Interviewer: The target is a LuxR family bacterial regulatory protein from Enterobacteriaceae.

Target sequence: MLKIKNDYFTLSVDLSSGRLTRKEKEIIRLLLAGYDAMTVSILTERSVKTVSTQKLSAYKKLGVKSDLTLFPVLIKRWGMQVSCHTQPLISGRPADAGSDLTHESGQ

Starting nanobody: QVQLQESGGGLVQAGGSLRLSCAASGRTSSLYIMGWFRQAPGKEREFVATVRLSNGVIVYADFVKGRFTLSRDNAKNMVYLQMNSLKPEDTAVYYCGALRKPKRRGSFRGLNYWGQGTQVTVSS

Folding the sequences together gives this model.
């Protein structure tokens, strides 16, 4: 089970049937956290070329064709759950809660 | 420019717990990512848990499986790793690492700061 959590949402997905290597899973975790390839290269101590090759290998195993479709594919084909946290407990001024310019905020 | 000091390692029996601490000092305002990495003898160093300091996004390695929790105290420039349900395979040197946000392409200096490491040994 792969999980990513931040202040706004939690992502959860089981990729075990994709038979990703440990290094491929690591790259997918970091990409889902929003890190770019250069940052992934630095954190994993691998060249950018190696990171790109391992990413593309993972994408092939997952059925992902591009960076832009990573989330849609994980949601649709792999059942990735996205749990949005409730509205932050930041005490807002009444204007923030019902101002003319305020739209319904999700995240 | 940035110095990282780990503490909290030691010897513990399987199933036990340890809390690692990392204190960052120096020019810490430019730090982008902090986290924990580990290296067992004869193996490559691997990431354990990282946090992006700007937004609090935490990433755990797959092997953590809910056993470890990363937390931070921004006022003290401290990052912690609470390690529970420890297994013999968690035995390694644990390093605190930090990455400074590059100001522009080609100006990467002082990236990948590392502490000296703290030994964690889990006996069966």
């Amino acid at each position: 089970m792969l999980k990513i959590k931040n202040d706004y949402f939690t992502l959860s997905v089981d990729l075990s049937s994709g038979r990703l290597t440990r290094k491929e899973k690591e790259i997918i975790r970091l990409l889902l956290a929003g890190y770019d390839a250069m940052t992934v290269s630095i954190l994993t101590e691998r060249s950018v070329k190696t990171v790109s090759t391992q990413k593309l290998s993972a994408y092939k195993k997952l059925g992902v064709k591009s960076d832009l479709t990573l989330f849609p594919v994980l949601i649709k084909r792999w059942g990735m759950q996205v749990s949005c946290h409730t509205q932050p407990l930041i005490s807002g001024r009444p204007a923030d809660a019902g101002s003319d310019l305020t739209h319904e905020s999700g995240q | 420019q940035v110095q990282l000091q780990e503490s909290g390692g030691g010897l513990v029996q399987a199933g036990g717990s340890l809390r690692l601490s990392c204190a960052a000092s120096g020019r810490t305002s430019s730090l982008y990512i902090m986290g924990w990495f580990r290296q067992a003898p004869g193996k490559e160093r691997e990431f354990v848990a990282t946090v992006r300091l700007s937004n609090g996004v935490i990433v755990y390695a797959d092997f953590v499986k809910g056993r470890f929790t990363l937390s931070r105290d921004n006022a003290k420039n401290m990052v912690y790793l609470q390690m529970n349900s420890l297994k013999p395979e968690d035995t390694a040197v644990y390093y605190c690492g930090a990455l400074r946000k590059p100001k522009r392409r080609g100006s990467f200096r002082g990236l990948n700061y590392w502490g000296q490491g703290t030994q964690v040994t889990v006996s069966s």

Designer: Every structure here is predicted, and each effect reflects a computed interface score rather than a measurement.

Interviewer: Numbering each chain sequentially, what do T50L, V57I and L99N do to the nanobody?

Designer: They make it far inferior by the score, with no reliable pose. In the starting design, CDR2's Thr50 grazes target Tyr35 and Val57 rests against target Asn6 and Ala33, while CDR3's Leu99 meets target Ile42. Crowding in CDR2 or lost hydrophobic contact in CDR3 could be responsible.

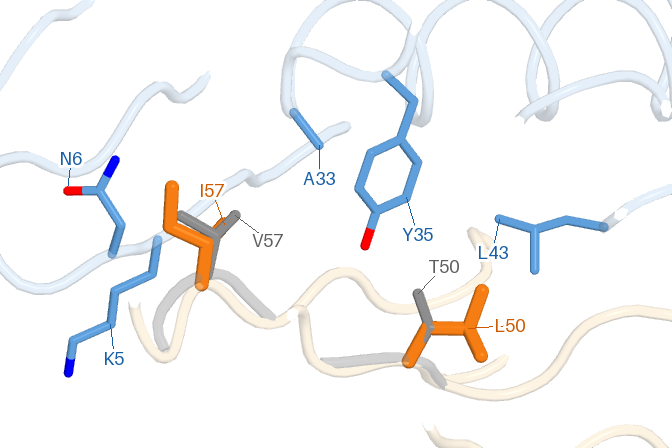
V57I and T50L overlaid on the earlier pose near target Asn6, Ala33 and Tyr35, with old side chains gray, new ones orange and target residues blue. Throughout, dashed lines are the polar contacts of just the one model drawn; the text counts only contacts that most of the models share.

Interviewer: What about L99E alone?

Designer: It is inferior, and the pose is again uncertain. Like asparagine, glutamate puts a polar group where leucine lies against target Ile42, which suggests that this spot needs a hydrophobic partner. The starting design remains the parent.

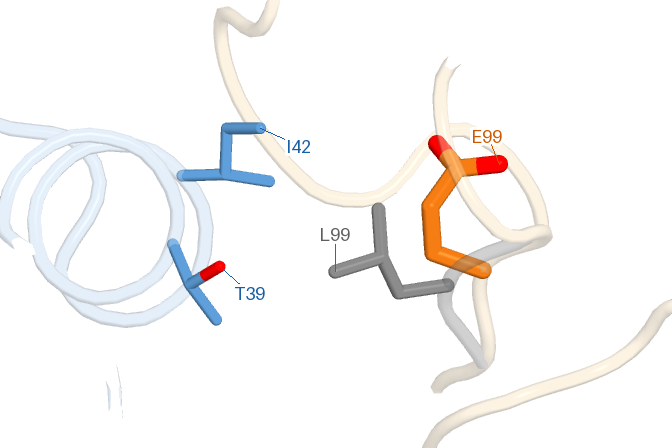
L99E overlaid on the earlier pose beside target Thr39 and Ile42.

Interviewer: And N55D, in CDR2?

Designer: That is superior by the score and becomes the parent. Asn55 only brushes target Asp7, whereas Asp55 lightly touches the target's Asn6, Asp7 and Tyr8. Binder Tyr60 loses its backbone hydrogen bond to target Arg29. These contacts don't explain the gain.

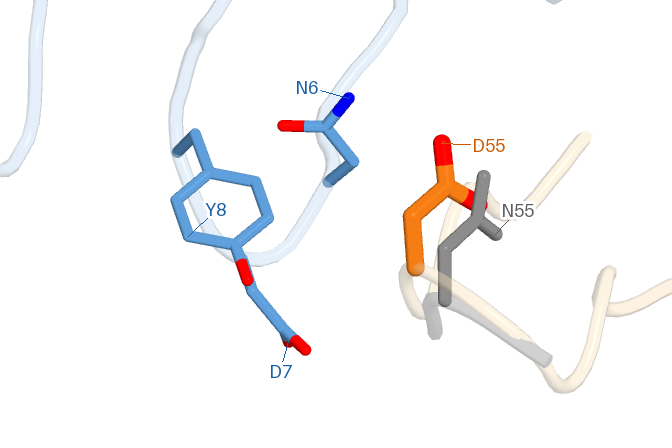
N55D beside target Asn6, Asp7 and Tyr8.

Interviewer: The next step combines S30D in CDR1 with P102S and F108Y in CDR3.

Designer: The score is about level, so the parent stays. Binder positions 30 and 102 have no stable target contact before or after. Phe108 lies against target Met38 and Ile42, while the more polar Tyr108 just skims target Ser41 and Arg46. The phenylalanine's packing therefore seems dispensable.

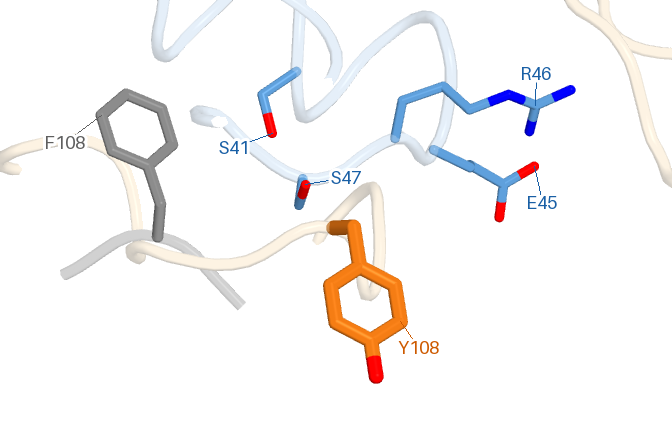
F108Y near target Ser41 and Arg46, with the old binder overlaid on the new pose.

Interviewer: How do G110R and L111Y fare, further along CDR3?

Designer: The pair is inferior. Gly110 grazes target Ile42 and Leu111 nestles against it, but neither replacement keeps a steady contact. The larger, more polar side chains may fit poorly there, though this step can't separate them.

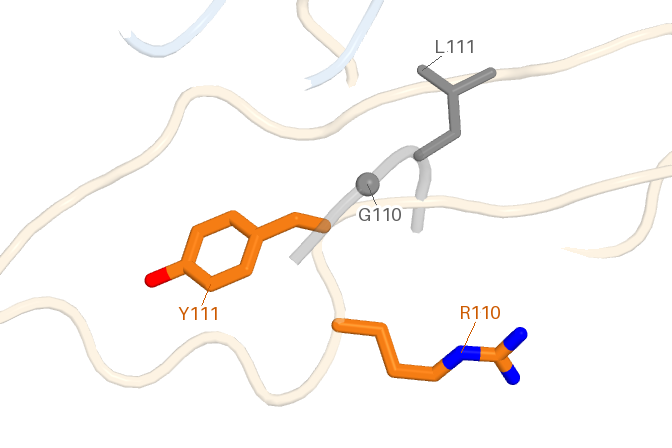
G110R and L111Y, with the old binder overlaid on the new pose.

Interviewer: And L111H by itself?

Designer: Also inferior by the score. Histidine gives up leucine's contact with target Ile42, and restoring binder Tyr60's backbone bond to target Arg29 doesn't compensate. This single substitution suggests that leucine's aliphatic packing matters.

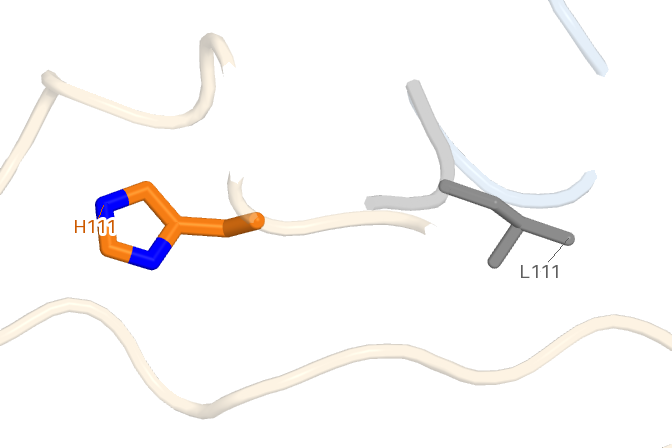
L111H, with the old binder overlaid on the new pose.

Interviewer: What happens with I33V in CDR1 and V59P in CDR2?

Designer: The result is inferior to the parent. Ile33 packs against target Tyr35 and Leu43, while the shorter valine hardly reaches Leu43. Pro59 keeps Val59's contact with target Leu30 but trades target Arg29 for Ala33 and Tyr35. Proline could also strain the binder's strand, although either substitution might be at fault.

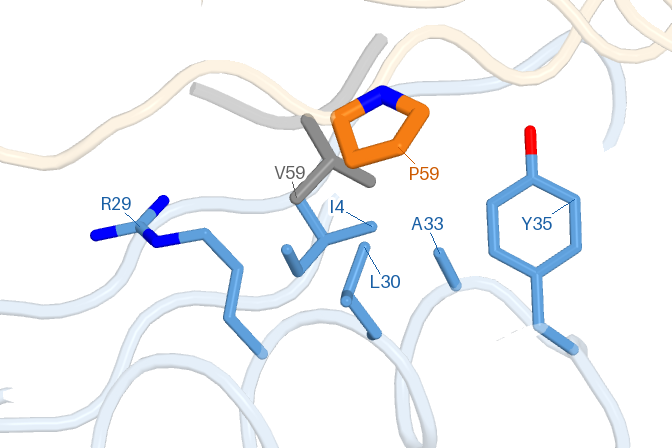
V59P among target Arg29, Leu30, Ala33 and Tyr35.

Interviewer: Suppose the only substitution is V59L.

Designer: Then the design is far inferior, and no dependable pose emerges. Val59 sits against the target helix at Arg29 and Leu30. Leucine is also hydrophobic but longer and differently branched, so I infer that this site is strict about shape.

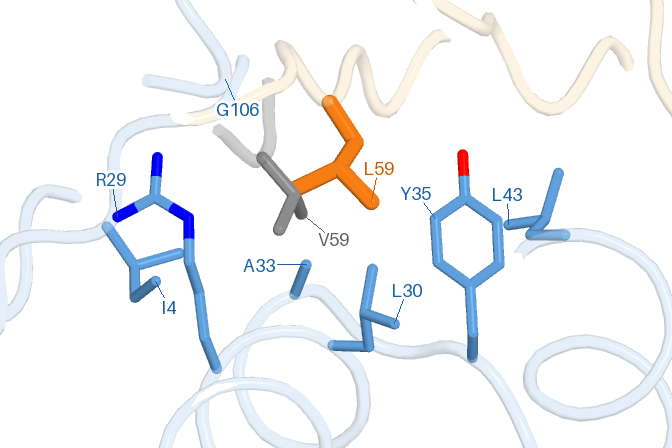
V59L near target Arg29, Leu30 and Ala33.

Interviewer: How about K101R, G110T and N112D, all in CDR3?

Designer: By the score they are superior, and all three carry forward. Where Gly110 merely brushes target Ile42, threonine brings a hydroxyl and hydrogen-bonds to target Glu45. Binder positions 101 and 112 make no lasting target contact in either form. The new bond is a plausible contributor, but it isn't isolated.

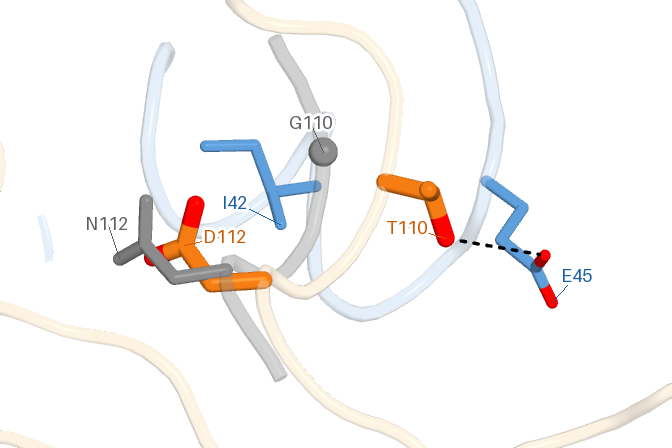
G110T and N112D, with target Ile42 and Glu45.

Interviewer: Now Y32L in CDR1, with R52I in CDR2?

Designer: That step comes out far inferior. Leu32 loses Tyr32's light touch on target Tyr35 and Thr39. Arg52 hydrogen-bonds to the backbone of target Ala33, and both packs against target Tyr35 and bonds to it through its own backbone. Isoleucine keeps only the packing. Salt bridges from binder Glu46 to target Arg22 and binder Asp62 to target Lys25 also vanish, so the disturbance appears to spread.

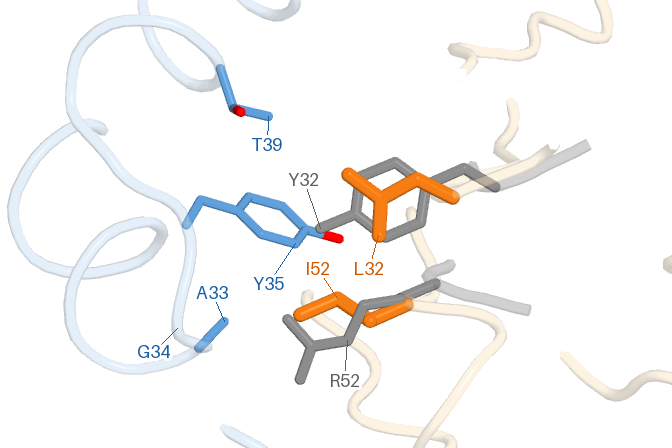
R52I and Y32L near target Ala33, Tyr35 and Thr39.

Interviewer: And Y32L with R52Y and D55I?

Designer: Far inferior as well. Leu32 again has no steady contact, and Tyr52 lies against target Tyr35 without arginine's hydrogen bonds. In this parent, Asp55 makes a backbone-to-backbone bond with target Asp7, which Ile55 exchanges for packing on target Tyr8. Binder Ile58's backbone bond to target Lys5 goes too. The added hydrophobic contact apparently can't replace this network.

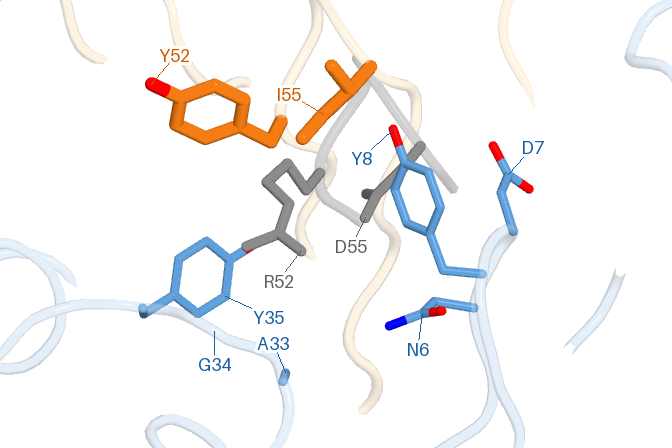
R52Y and D55I near target Asp7, Tyr8, Ala33 and Tyr35.

Interviewer: What comes of pairing I33V with L111S?

Designer: An inferior score. Val33 keeps Ile33's contact with target Tyr35 but drops target Leu43, and small, polar Ser111 loses leucine's hold on target Ile42. Given the histidine result, I suspect position 111, though the two substitutions arrive together.

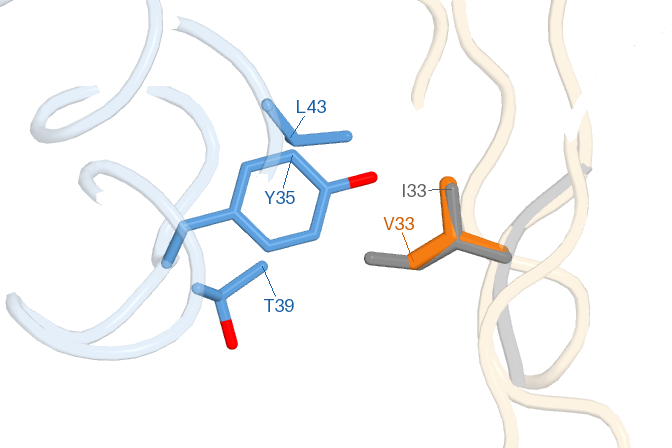
I33V beside target Tyr35, Thr39 and Leu43.

Interviewer: Take R52D, D55Y and V57W, all in CDR2.

Designer: They roughly tie with the parent, which stays. The pose shifts. Asp52 loses the bond to target Ala33 but retains the packing and backbone bond with target Tyr35. Tyr55 gives up the backbone bond to target Asp7. Trp57 extends valine's contacts with target Asn6 and Ala33 to Ile4, Lys5 and Leu11, so its broad ring may offset those losses.

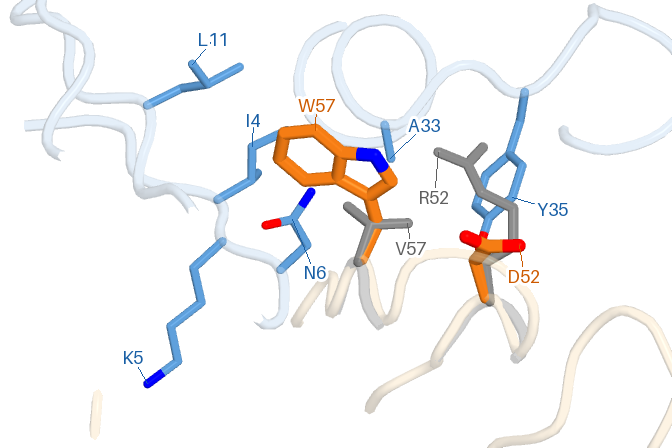
V57W and R52D near target Ile4, Leu11, Ala33 and Tyr35, with the old binder overlaid on the new pose.

Interviewer: And I33V with V57A?

Designer: This pair is superior and forms the new parent. Val33 keeps target Tyr35 and lets go of Leu43, while Ala57 only skims target Asn6, Ala33 and their neighbours, where valine packs. Elsewhere, binder Tyr32 settles against target Tyr35, and framework Arg72 gains a salt bridge with target Asp7. Smaller side chains may let the binder seat differently, but neither can take sole credit.

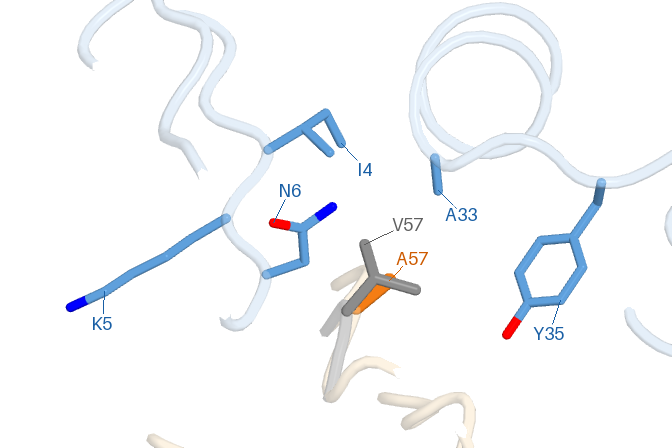
V57A near target Lys5, Asn6, Ala33 and Tyr35.

Interviewer: What does V33T do?

Designer: It leaves the score essentially unchanged and isn't kept. Threonine is about valine's size and hydrogen-bonds to target Tyr35 instead of packing against it. That looks like an even exchange, since tyrosine offers both a ring and a hydroxyl.

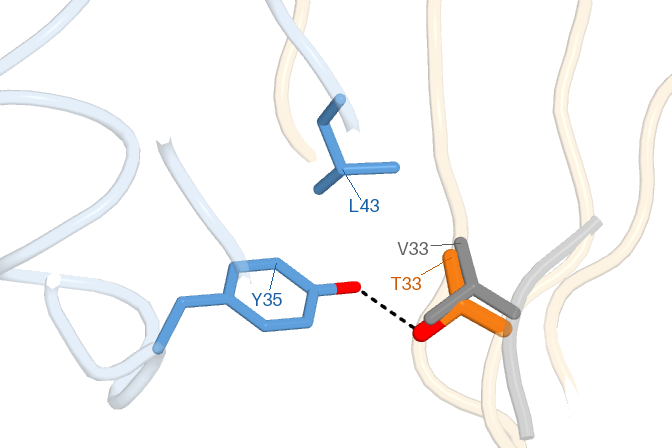
V33T beside target Tyr35 and Leu43.

Interviewer: And R52L on its own?

Designer: Leucine is inferior by the score. It lies against target Gly34 and Tyr35 but lacks Arg52's hydrogen bonds to target Ala33 and Tyr35. Binder Asp62 also loses its salt bridge to target Lys25. As with isoleucine and tyrosine, packing alone seems insufficient here.

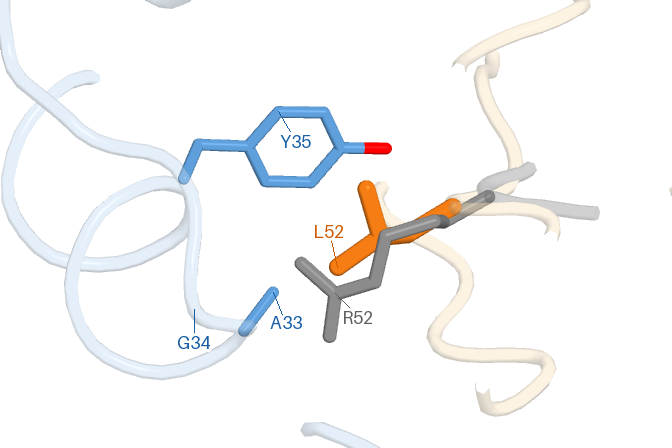
R52L beside target Ala33, Gly34 and Tyr35.

Interviewer: What about S107G and R109G in CDR3?

Designer: The score hardly moves, and the parent stands. Position 107 grazes target Met38 either way, and position 109 grazes target Ile42, with glycine also brushing target Glu45. Binder Arg52's backbone bond to target Tyr35 drops out, but the two removed side chains seem to contribute little.

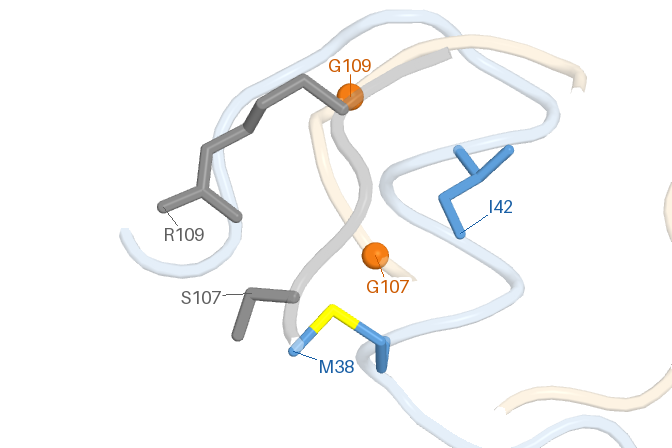
R109G and S107G near target Met38 and Ile42.

Interviewer: Which design is best overall?

Designer: The one carrying I33V, N55D, V57A, K101R, G110T and N112D. It is far superior to the start by the score, and its interface is predicted with confidence.

Final nanobody: QVQLQESGGGLVQAGGSLRLSCAASGRTSSLYVMGWFRQAPGKEREFVATVRLSDGAIVYADFVKGRFTLSRDNAKNMVYLQMNSLKPEDTAVYYCGALRRPKRRGSFRTLDYWGQGTQVTVSS

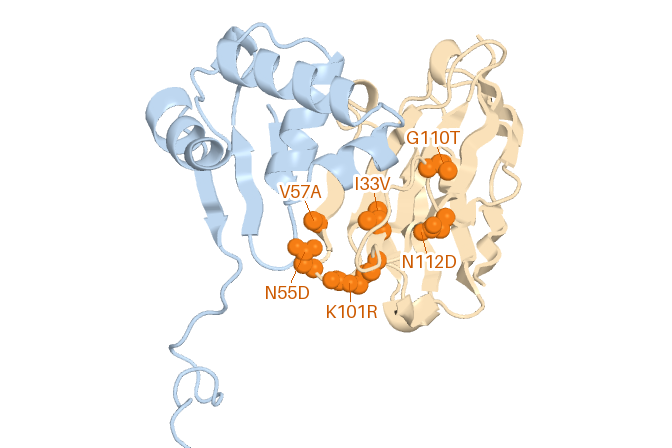
The final complex, with the target pale blue, the binder pale orange and side chains that differ from the start as orange spheres.

Interviewer: So what does this target want from a binder?

Designer: The predictions favor aliphatic side chains on its hydrophobic helical surface: binder Leu99 and Leu111 against target Ile42, and compact Val59 against target Arg29 and Leu30. Framework Phe37 and Phe47 extend that packing over target Leu43 and Leu30.

Around target Tyr35, they favor binder Tyr32, valine or threonine at 33, and hydrogen bonding from Arg52. Binder Asp55 and Ile58 make backbone bonds with target Asp7 and Lys5. Small Ala57 accompanies a gain, although tryptophan is tolerated in a shifted pose. Complementary charges complete the interface, with binder Asp62 facing target Lys25 and Arg29, binder Arg45 facing target Glu45, and binder Arg72 facing target Asp7.

They disfavor polar replacements at binder positions 99 and 111, leucine and possibly proline at 59, and side chains at 52 that offer only packing.